Interviewer: The target is an RRM domain-containing protein from Bilateria, with this sequence: MDPVNMWKTSSSTTTTTTTCNENGSLQDKATSSSSDSQINCSSSTPPGPDSNKLKAILERTNYPHQVTAGQRKYGGPPADCPDTTPEIGSEIFVGRIPKDVYEDELIPLFEKIGKLWDLRLMIDPLSSQSRGYAFITYCNKEDAQKAVQEVS

The starting minibinder is: RDEEIFRIVEATLREYLPQFGDDEFIINLPVFQRADGEPVFIIVVEFDNDYAAELYELLEELMEELDQ

Structure prediction before any mutation:
């Protein structure tokens, strides 16, 4: 059990009671297409990463993950080198990110270049929607420069 | 579209960087493929200087303006 969804410390959500969780996946296997299909919670899908993909990344890397009012942070520092401090030039800015792209897609993309120190996706504190830009710090400057040149 | 935004960002950085004493930055417009195969263009910038925090604030404001 992990509290990965503590990024919203308190959400006074308007959850209609019968919470929906287990429901959606089980009903699938039978005949949901023949009847009407609305026995579940209705469509209030919060914006965010694919939780299964993010969970797999966090289990693989053991990096810390925290969501605050303005950012979704991964690492900072990495789990296996917590005493490191990146030098100047080890951080990159990434802009024009589609608003439906979150850290579950960004982490694999940028970690192919080198070891990440942290990744911070900026979000709107009220809606939790991505603002479309992120800051990514590598453990060393050479990888940050390589990322700018080669992440394409 | 994305190339125009890239040029605006690059030009803005080139206008502001001389105030800080040099032009040390790297910028690119890479593309990556999403899981469904759709290409996505993003802007990537790296600064190698002591003023990166101020330049990142500039980039944040610029992205917010261009996102309208």
């Amino acid at each position: 059990m992990d509290p990965v969804n503590m990024w919203k410390t308190s959400s006074s959500t308007t959850t209609t009671t019968t919470t929906c969780n287990e429901n959606g996946s089980l009903q699938d296997k039978a005949t949901s297409s023949s009847s009407d299909s609305q026995i579940n919670c209705s469509s209030s899908t919060p914006p965010g990463p694919d939780s299964n993909k993010l969970k797999a990344i966090l289990e693989r890397t053991n990096y810390p993950h925290q969501v605050t009012a303005g950012q979704r942070k991964y690492g900072g520092p990495p789990a296996d080198c917590p005493d490191t401090t990146p030098e100047i030039g080890s951080e990159i800015f990434v802009g024009r990110i589609p608003k439906d792209v979150y850290e579950d897609e960004l982490i694999p993309l940028f970690e192919k270049i080198g070891k990440l120190w942290d990744l911070r996706l900026m979000i709107d504190p009220l809606s939790s929607q991505s603002r479309g830009y992120a800051f990514i710090t590598y453990c060393n400057k050479e990888d940050a420069q390589k990322a700018v040149q080669e992440v394409s | 579209r994305d190339e125009e935004i890239f040029r605006i960002v690059e030009a803005t950085l080139r206008e502001y960087l001389p105030q800080f004493g040099d032009d040390e930055f790297i910028i690119n417009l890479p593309v990556f493929q999403r899981a469904d195969g759709e290409p996505v263009f993003i802007i990537v910038v790296e600064f190698d200087n002591d003023y990166a925090a101020e330049l990142y604030e500039l980039l944040e404001e610029l992205m917010e303006e261009l996102d309208q």

Designer: All structures and binding effects here are computational predictions, not experimental measurements.

Interviewer: The first mutant has D2A and F41Y. The binder's D2 forms a salt bridge with target R96, which F41 only grazes. What happens?

Designer: Predicted binding is improved, and this becomes the baseline. A2 rests against target R96, and Y41 makes a backbone hydrogen bond to it. That bond may outweigh the lost salt bridge, though neither mutation is seen alone.

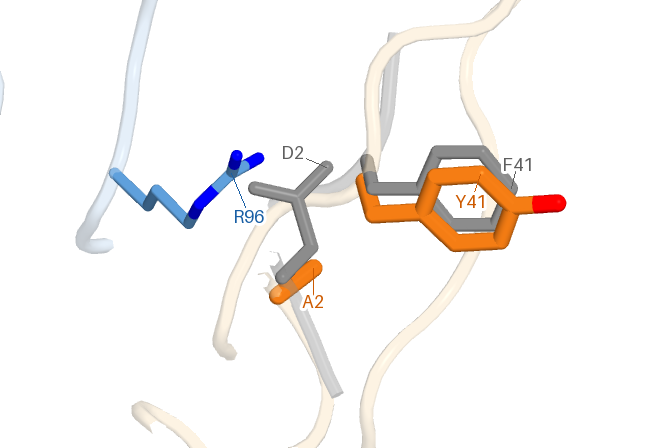
D2A and F41Y beside target R96, with old side chains in gray, new ones in orange and target residues in blue. Throughout, dashed lines are the polar contacts of just the one model drawn; the text goes by what most predictions agree on, which may be fewer bonds.

Interviewer: What about I43Y with E64Y? The binder's I43 pairs its backbone with target G95, while E64 bridges to target R131 and hydrogen-bonds to Y133.

Designer: The modelled interface deteriorates sharply, leaving no reliable pose. Tyrosine might crowd the strand pairing at 43, and it removes the charge at 64.

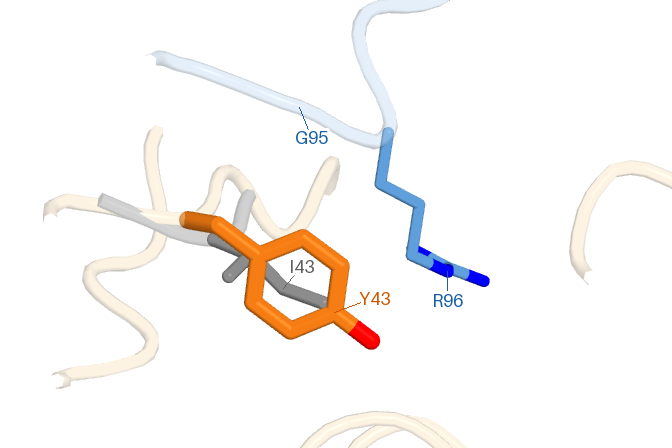
I43Y near target G95 and R96, laid onto the baseline pose.

Interviewer: And R34M, I43M and E64D? Besides those same positions, this changes the binder's R34, which forms salt bridges with target D100 and E105.

Designer: They are predicted to weaken binding greatly, and the binder cannot be placed with confidence. Methionine cannot balance those acidic residues, but the other mutations may contribute.

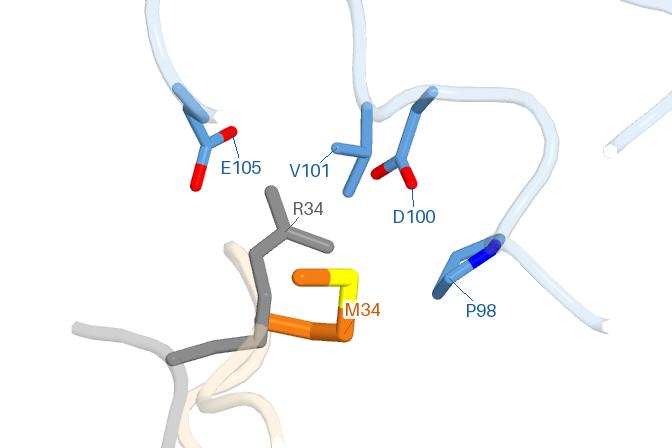
R34M laid onto the baseline pose, with target P98, D100, V101 and E105.

Interviewer: Take I43L, E60P and M63L. The binder's I43 pairs with target G95, E60 lies against target Y133 and F135, and M63 against target F93 and G95.

Designer: Predicted binding is reduced. L43 keeps the pairing and all the new residues touch target F93, but binder E64 loses its salt bridge. Proline may distort the second helix, which carries it.

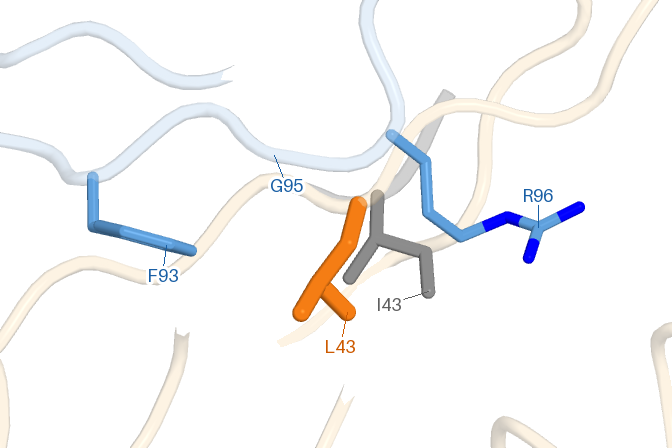
I43L with target F93, G95 and R96.

Interviewer: How about I26L, E60L and E64D? The binder's I26 touches target Q145 and V148, E60 meets target Y133 and F135, and E64 engages target R131 and Y133.

Designer: Predicted binding is essentially unchanged, so the baseline stays. L26 keeps its partners, L60 also reaches target W7 and F93, and D64 retains only the salt bridge. Gains and losses may cancel.

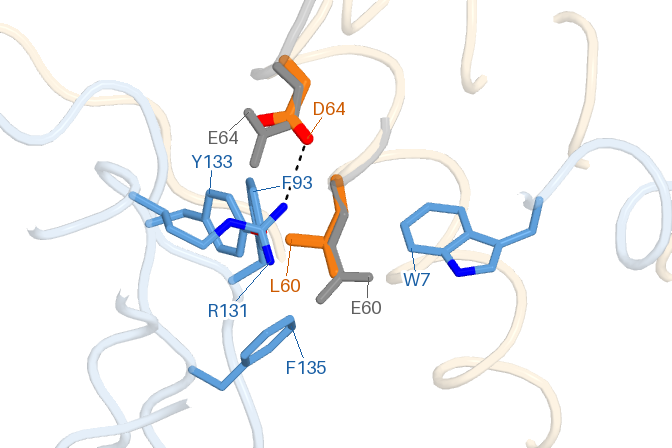
E60L and E64D with target W7, F93, R131, Y133 and F135, the old binder laid onto the new pose.

Interviewer: Then N28S, D48L and L59F? The binder's N28 hydrogen-bonds to the backbone of target V148, D48 bridges to target K141, and L59 touches target F93.

Designer: This is expected to reduce affinity severely, and no dependable pose emerges. Serine may fall short, leucine has no charge, and phenylalanine may be too bulky. Any of these could be responsible.

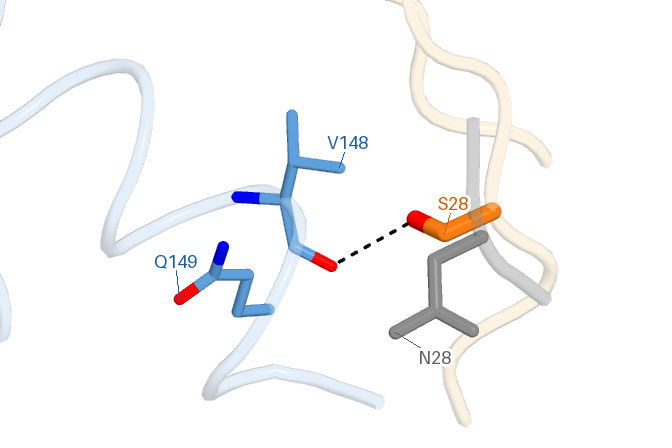
N28S beside target V148 and Q149.

Interviewer: What of P30N, E46N and E64D? The binder's P30 touches target V151, E46 lies against target G89 and I92, and E64 engages target R131 and Y133.

Designer: The modelled interface improves, and all three carry forward into the baseline. N30 hydrogen-bonds to the backbone of target V148 and V151, and N46 to that of target G89 and E91. D64 keeps the glutamate's contacts. Small amides suit exposed backbone, so the asparagines are the likely contributors, though neither is isolated.

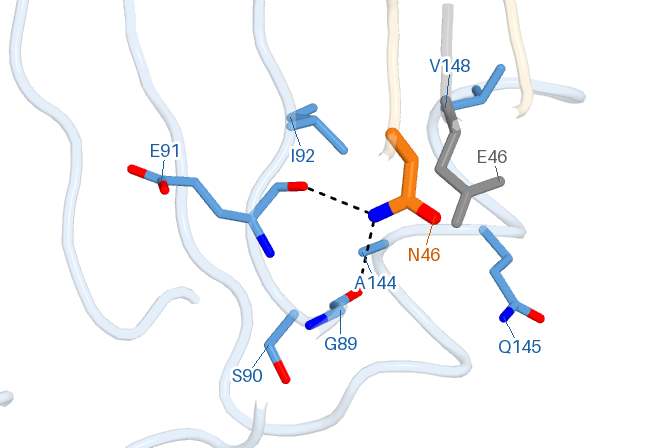
E46N among target G89, S90, E91, I92, A144, Q145 and V148.

Interviewer: Consider A35G and V44L. The binder's A35 sits in a loop without steady target contact, and V44 nestles against target I92 and V148.

Designer: The pair is predicted to impair binding. G35 stays clear of the target, while L44 leaves target I92 and reaches V94, F110 and V151. The longer side chain may displace its strand, or glycine may loosen the loop.

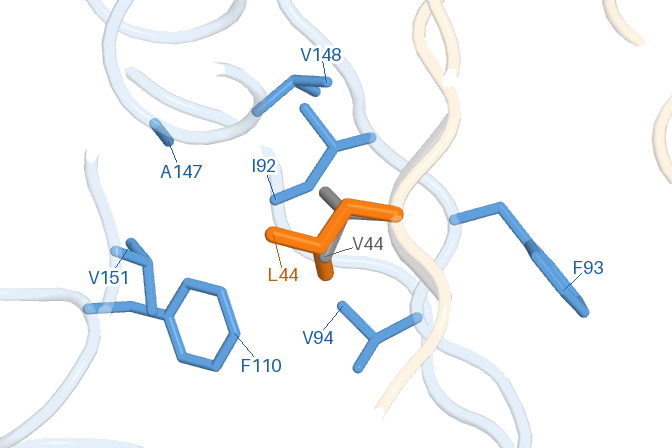
V44L among target I92, F93, V94, F110, A147, V148 and V151.

Interviewer: And L29M, F32L and D36G? Of these binder residues, only F32 consistently touches the target, at L109 and S152.

Designer: Predicted binding is reduced. L32 keeps target L109 but trades S152 for P98, and binder I42 loses target I97. Leucine may fill this spot less well, although the other mutations could affect the fold.

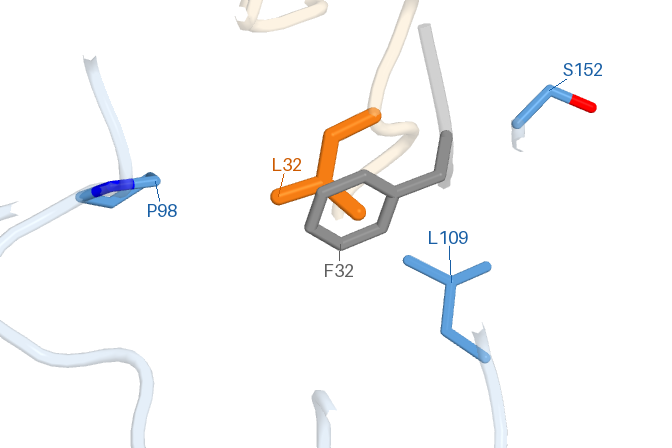
F32L with target P98, L109 and S152.

Interviewer: What do V45I and D48K do? The binder's V45 pairs its backbone with target F93, and D48 touches target G89 and bridges to K141.

Designer: They are expected to reduce affinity. I45 keeps the pairing, but K48 hardly meets the target, and binder Y56 loses its hydrogen bond to target E91. Reversing the charge near target K141 is a plausible cause, as is extra bulk at 45.

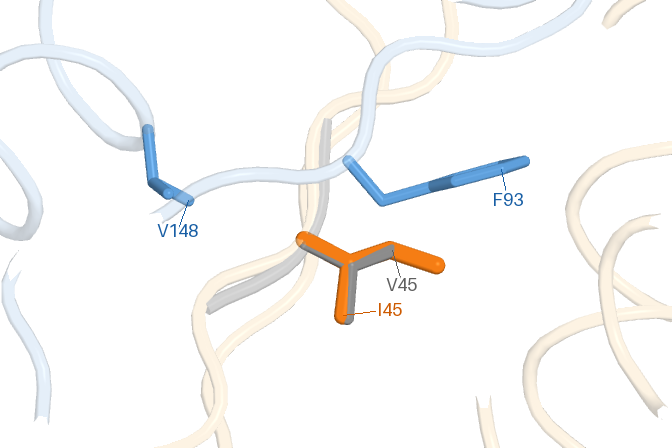
V45I with target F93 and V148.

Interviewer: Take N30L, I42N and E61R. The binder's N30 bonds to the backbone of target V148 and V151, I42 contacts target V94 and I97, and E61 touches target W7.

Designer: Predicted binding is greatly reduced. L30 loses its hydrogen bonds and R61 drifts off the target. N42 bonds to the backbone of target G95 and R96 but leaves I97. Swapping polar and nonpolar character probably mismatches both 30 and 42.

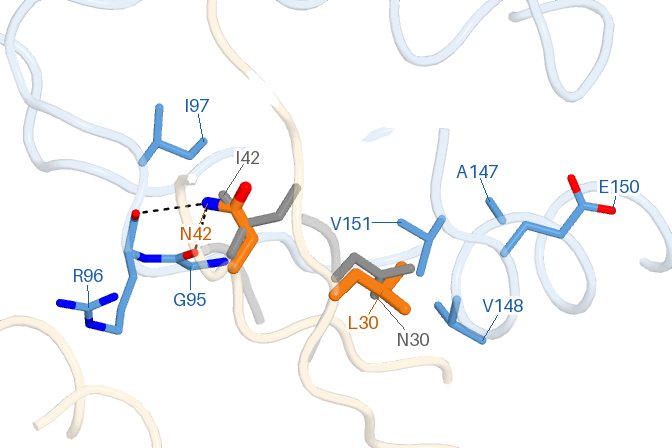
N30L and I42N with target G95, R96, I97, A147, V148, E150 and V151.

Interviewer: How about I5D, N30W and E57Q? The binder's I5 skims target R96, N30 makes those backbone bonds, and E57 brushes target W7 and K8.

Designer: The modelled interface deteriorates. D5 gains a salt bridge to target R96, and W30 spreads over target L109, F110 and I113 and bonds to the A147 backbone. Q57 has no lasting contact. Perhaps these gains cannot replace asparagine's bonds, or aspartate destabilizes the first helix.

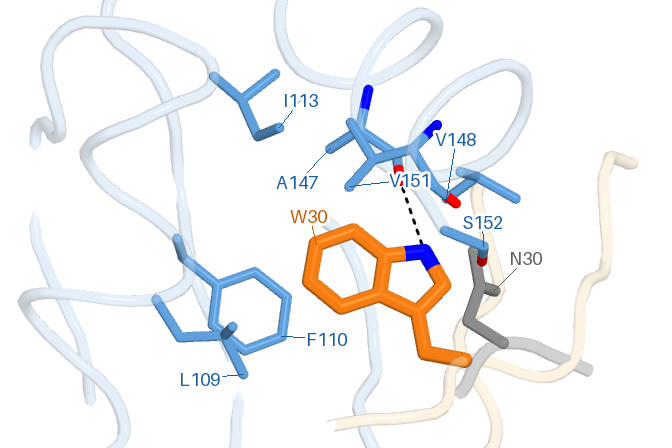
N30W among target L109, F110, I113, A147, V148, V151 and S152.

Interviewer: What about F32L, I43V and E60A? The binder's F32 touches target L109 and S152, I43 pairs with target G95, and E60 covers target Y133 and F135.

Designer: They are predicted to weaken binding substantially. V43 keeps the pairing, L32 shifts toward target P98 and V101, and A60 loses target F135. Binder M63 and D64 stop leaning on target Y133, so smaller side chains may leave the interface underfilled.

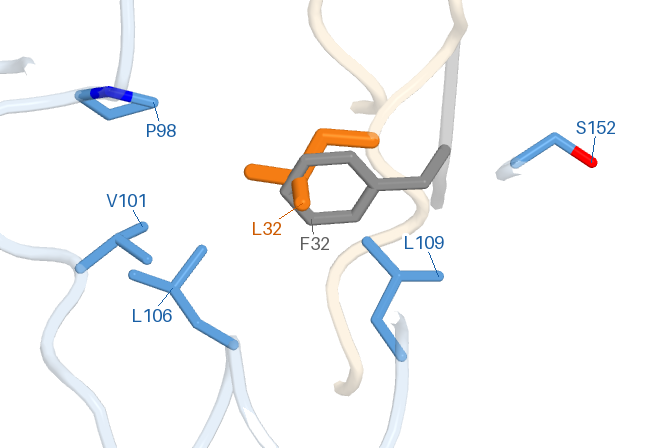
F32L with target P98, V101, L106, L109 and S152.

Interviewer: Then I42L, E57D and L58Y? The binder's I42 meets target V94 and I97, E57 brushes target W7 and K8, and L58 rests on that tryptophan.

Designer: Predicted binding is reduced. L42 keeps its partners, but neither D57 nor Y58 holds a target contact. Losing target W7 may matter, as may leucine's weaker preference for strands.

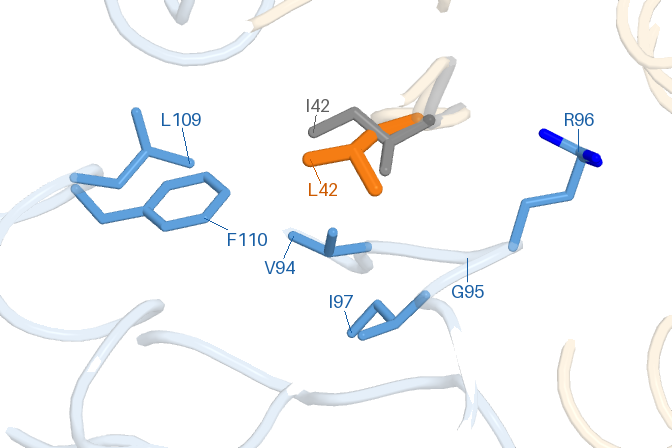
I42L with target V94, G95, R96, I97, L109 and F110, the old binder laid onto the new pose.

Interviewer: And I43L with V45I? These binder residues pair their backbones with target G95 and F93, respectively.

Designer: This is predicted to impair binding. Both pairings survive, yet binder D48 slips off target G89, and binder M63 and D64 no longer press on target Y133. Altered side-chain shapes may shift the helix beside the strand.

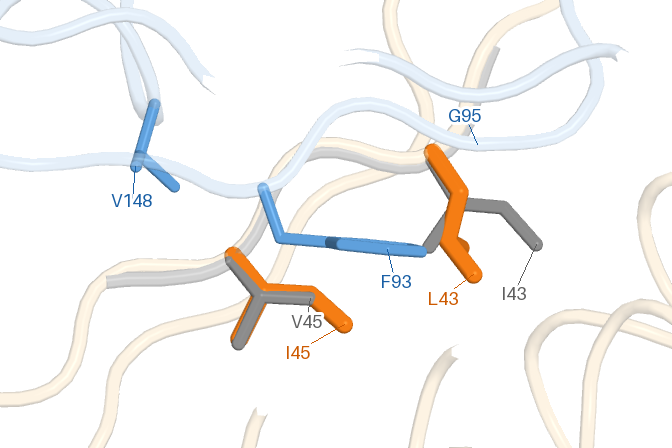
V45I and I43L with target F93, G95 and V148.

Interviewer: Consider V44L and Y56R. The binder's V44 touches target I92 and V148. Its Y56 bonds to the backbone of target E91 and lies against F93 and F135.

Designer: The modelled interface deteriorates. L44 again leaves target I92. R56 forms a salt bridge with target E91 but loses F93 and approaches the positive R120. Repulsion and lost aromatic packing could add to a poor fit at 44.

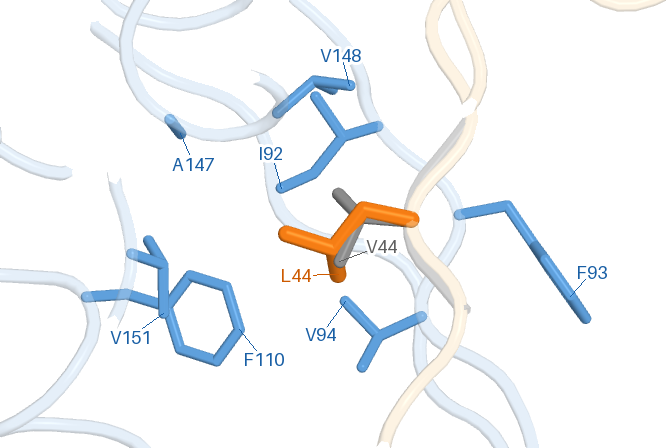
V44L surrounded by target I92, F93, V94, F110, A147, V148 and V151.

Interviewer: What of I43H, Y56W and E57L? The binder's I43 pairs with target G95, Y56 engages target E91, F93 and F135, and E57 grazes target W7 and K8.

Designer: They are expected to reduce affinity markedly. H43 keeps the pairing and touches target R96, which binder A2 and Y41 both lose. W56 retains its partners, and L57 has none. Histidine may disturb that region, but the contacts do not clearly explain so large a drop.

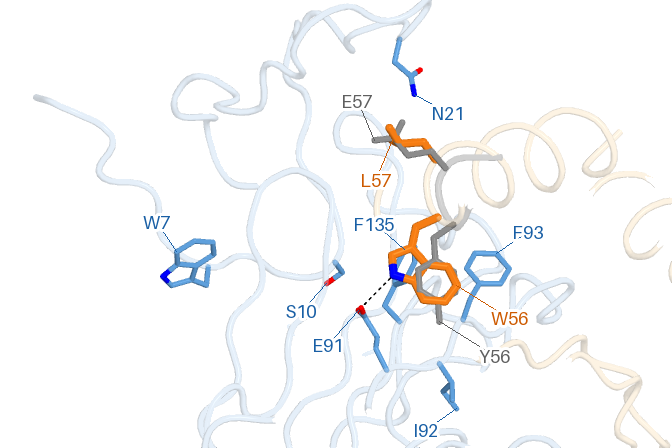
Y56W and E57L with target W7, S10, N21, E91, I92, F93 and F135.

Interviewer: How about F32I, N46Q and L58E? The binder's F32 touches target L109 and S152, N46 bonds to the backbone of target G89 and E91, and L58 meets target W7.

Designer: Predicted binding is reduced. I32 keeps its partners, Q46 loses the bond to target E91, and E58 leaves target W7. Glutamine may be too long here, and glutamate is a poor substitute for leucine against an aromatic ring.

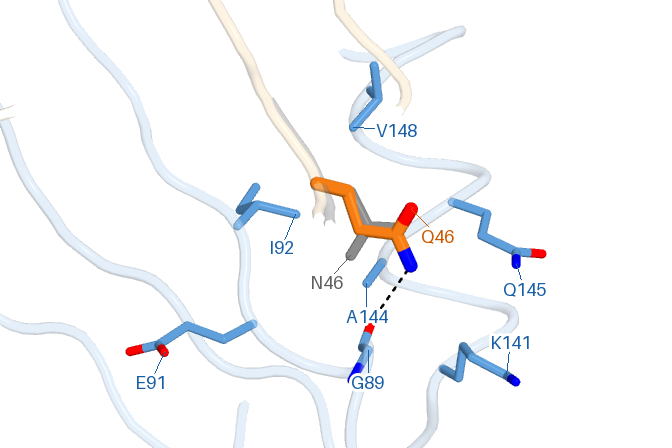
N46Q among target G89, E91, I92, K141, A144, Q145 and V148.

Interviewer: Which design comes out best overall?

Designer: The baseline carrying D2A, P30N, F41Y, E46N and E64D. Its predicted binding is greatly improved over the start, and its interface is modelled with confidence. The sequence is: RAEEIFRIVEATLREYLPQFGDDEFIINLNVFQRADGEPVYIIVVNFDNDYAAELYELLEELMDELDQ

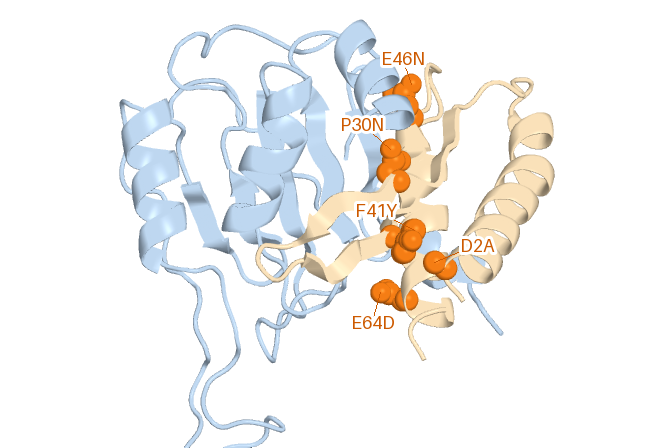
The final complex, with the target in pale blue, the binder in pale orange and side chains that differ from the start as orange spheres.

Interviewer: So what does this target want from a binder?

Designer: The predictions favor a strand that pairs with target F93 and G95 through binder V45 and I43, with compact, branched I42 and V44 against the neighboring hydrophobic patch. They favor asparagines at binder 28, 30 and 46 to bond with exposed target backbone, Y41 beside target R96, and F32 against target L109.

On the binder's second helix, Y56, L59 and M63 cover target F93, and L58 meets target W7. Complementary charges ring the interface: binder R34 faces target D100 and E105, while binder D48, D64 and D67 face target K141, R131 and K99.

The predictions disfavor replacing I43, enlarging V44 or V45, putting proline in the helix, and removing or reversing the paired charges at 34, 48 and 64. Added contacts do not guarantee better predicted binding. Because the mutations come in groups, these preferences remain inferences.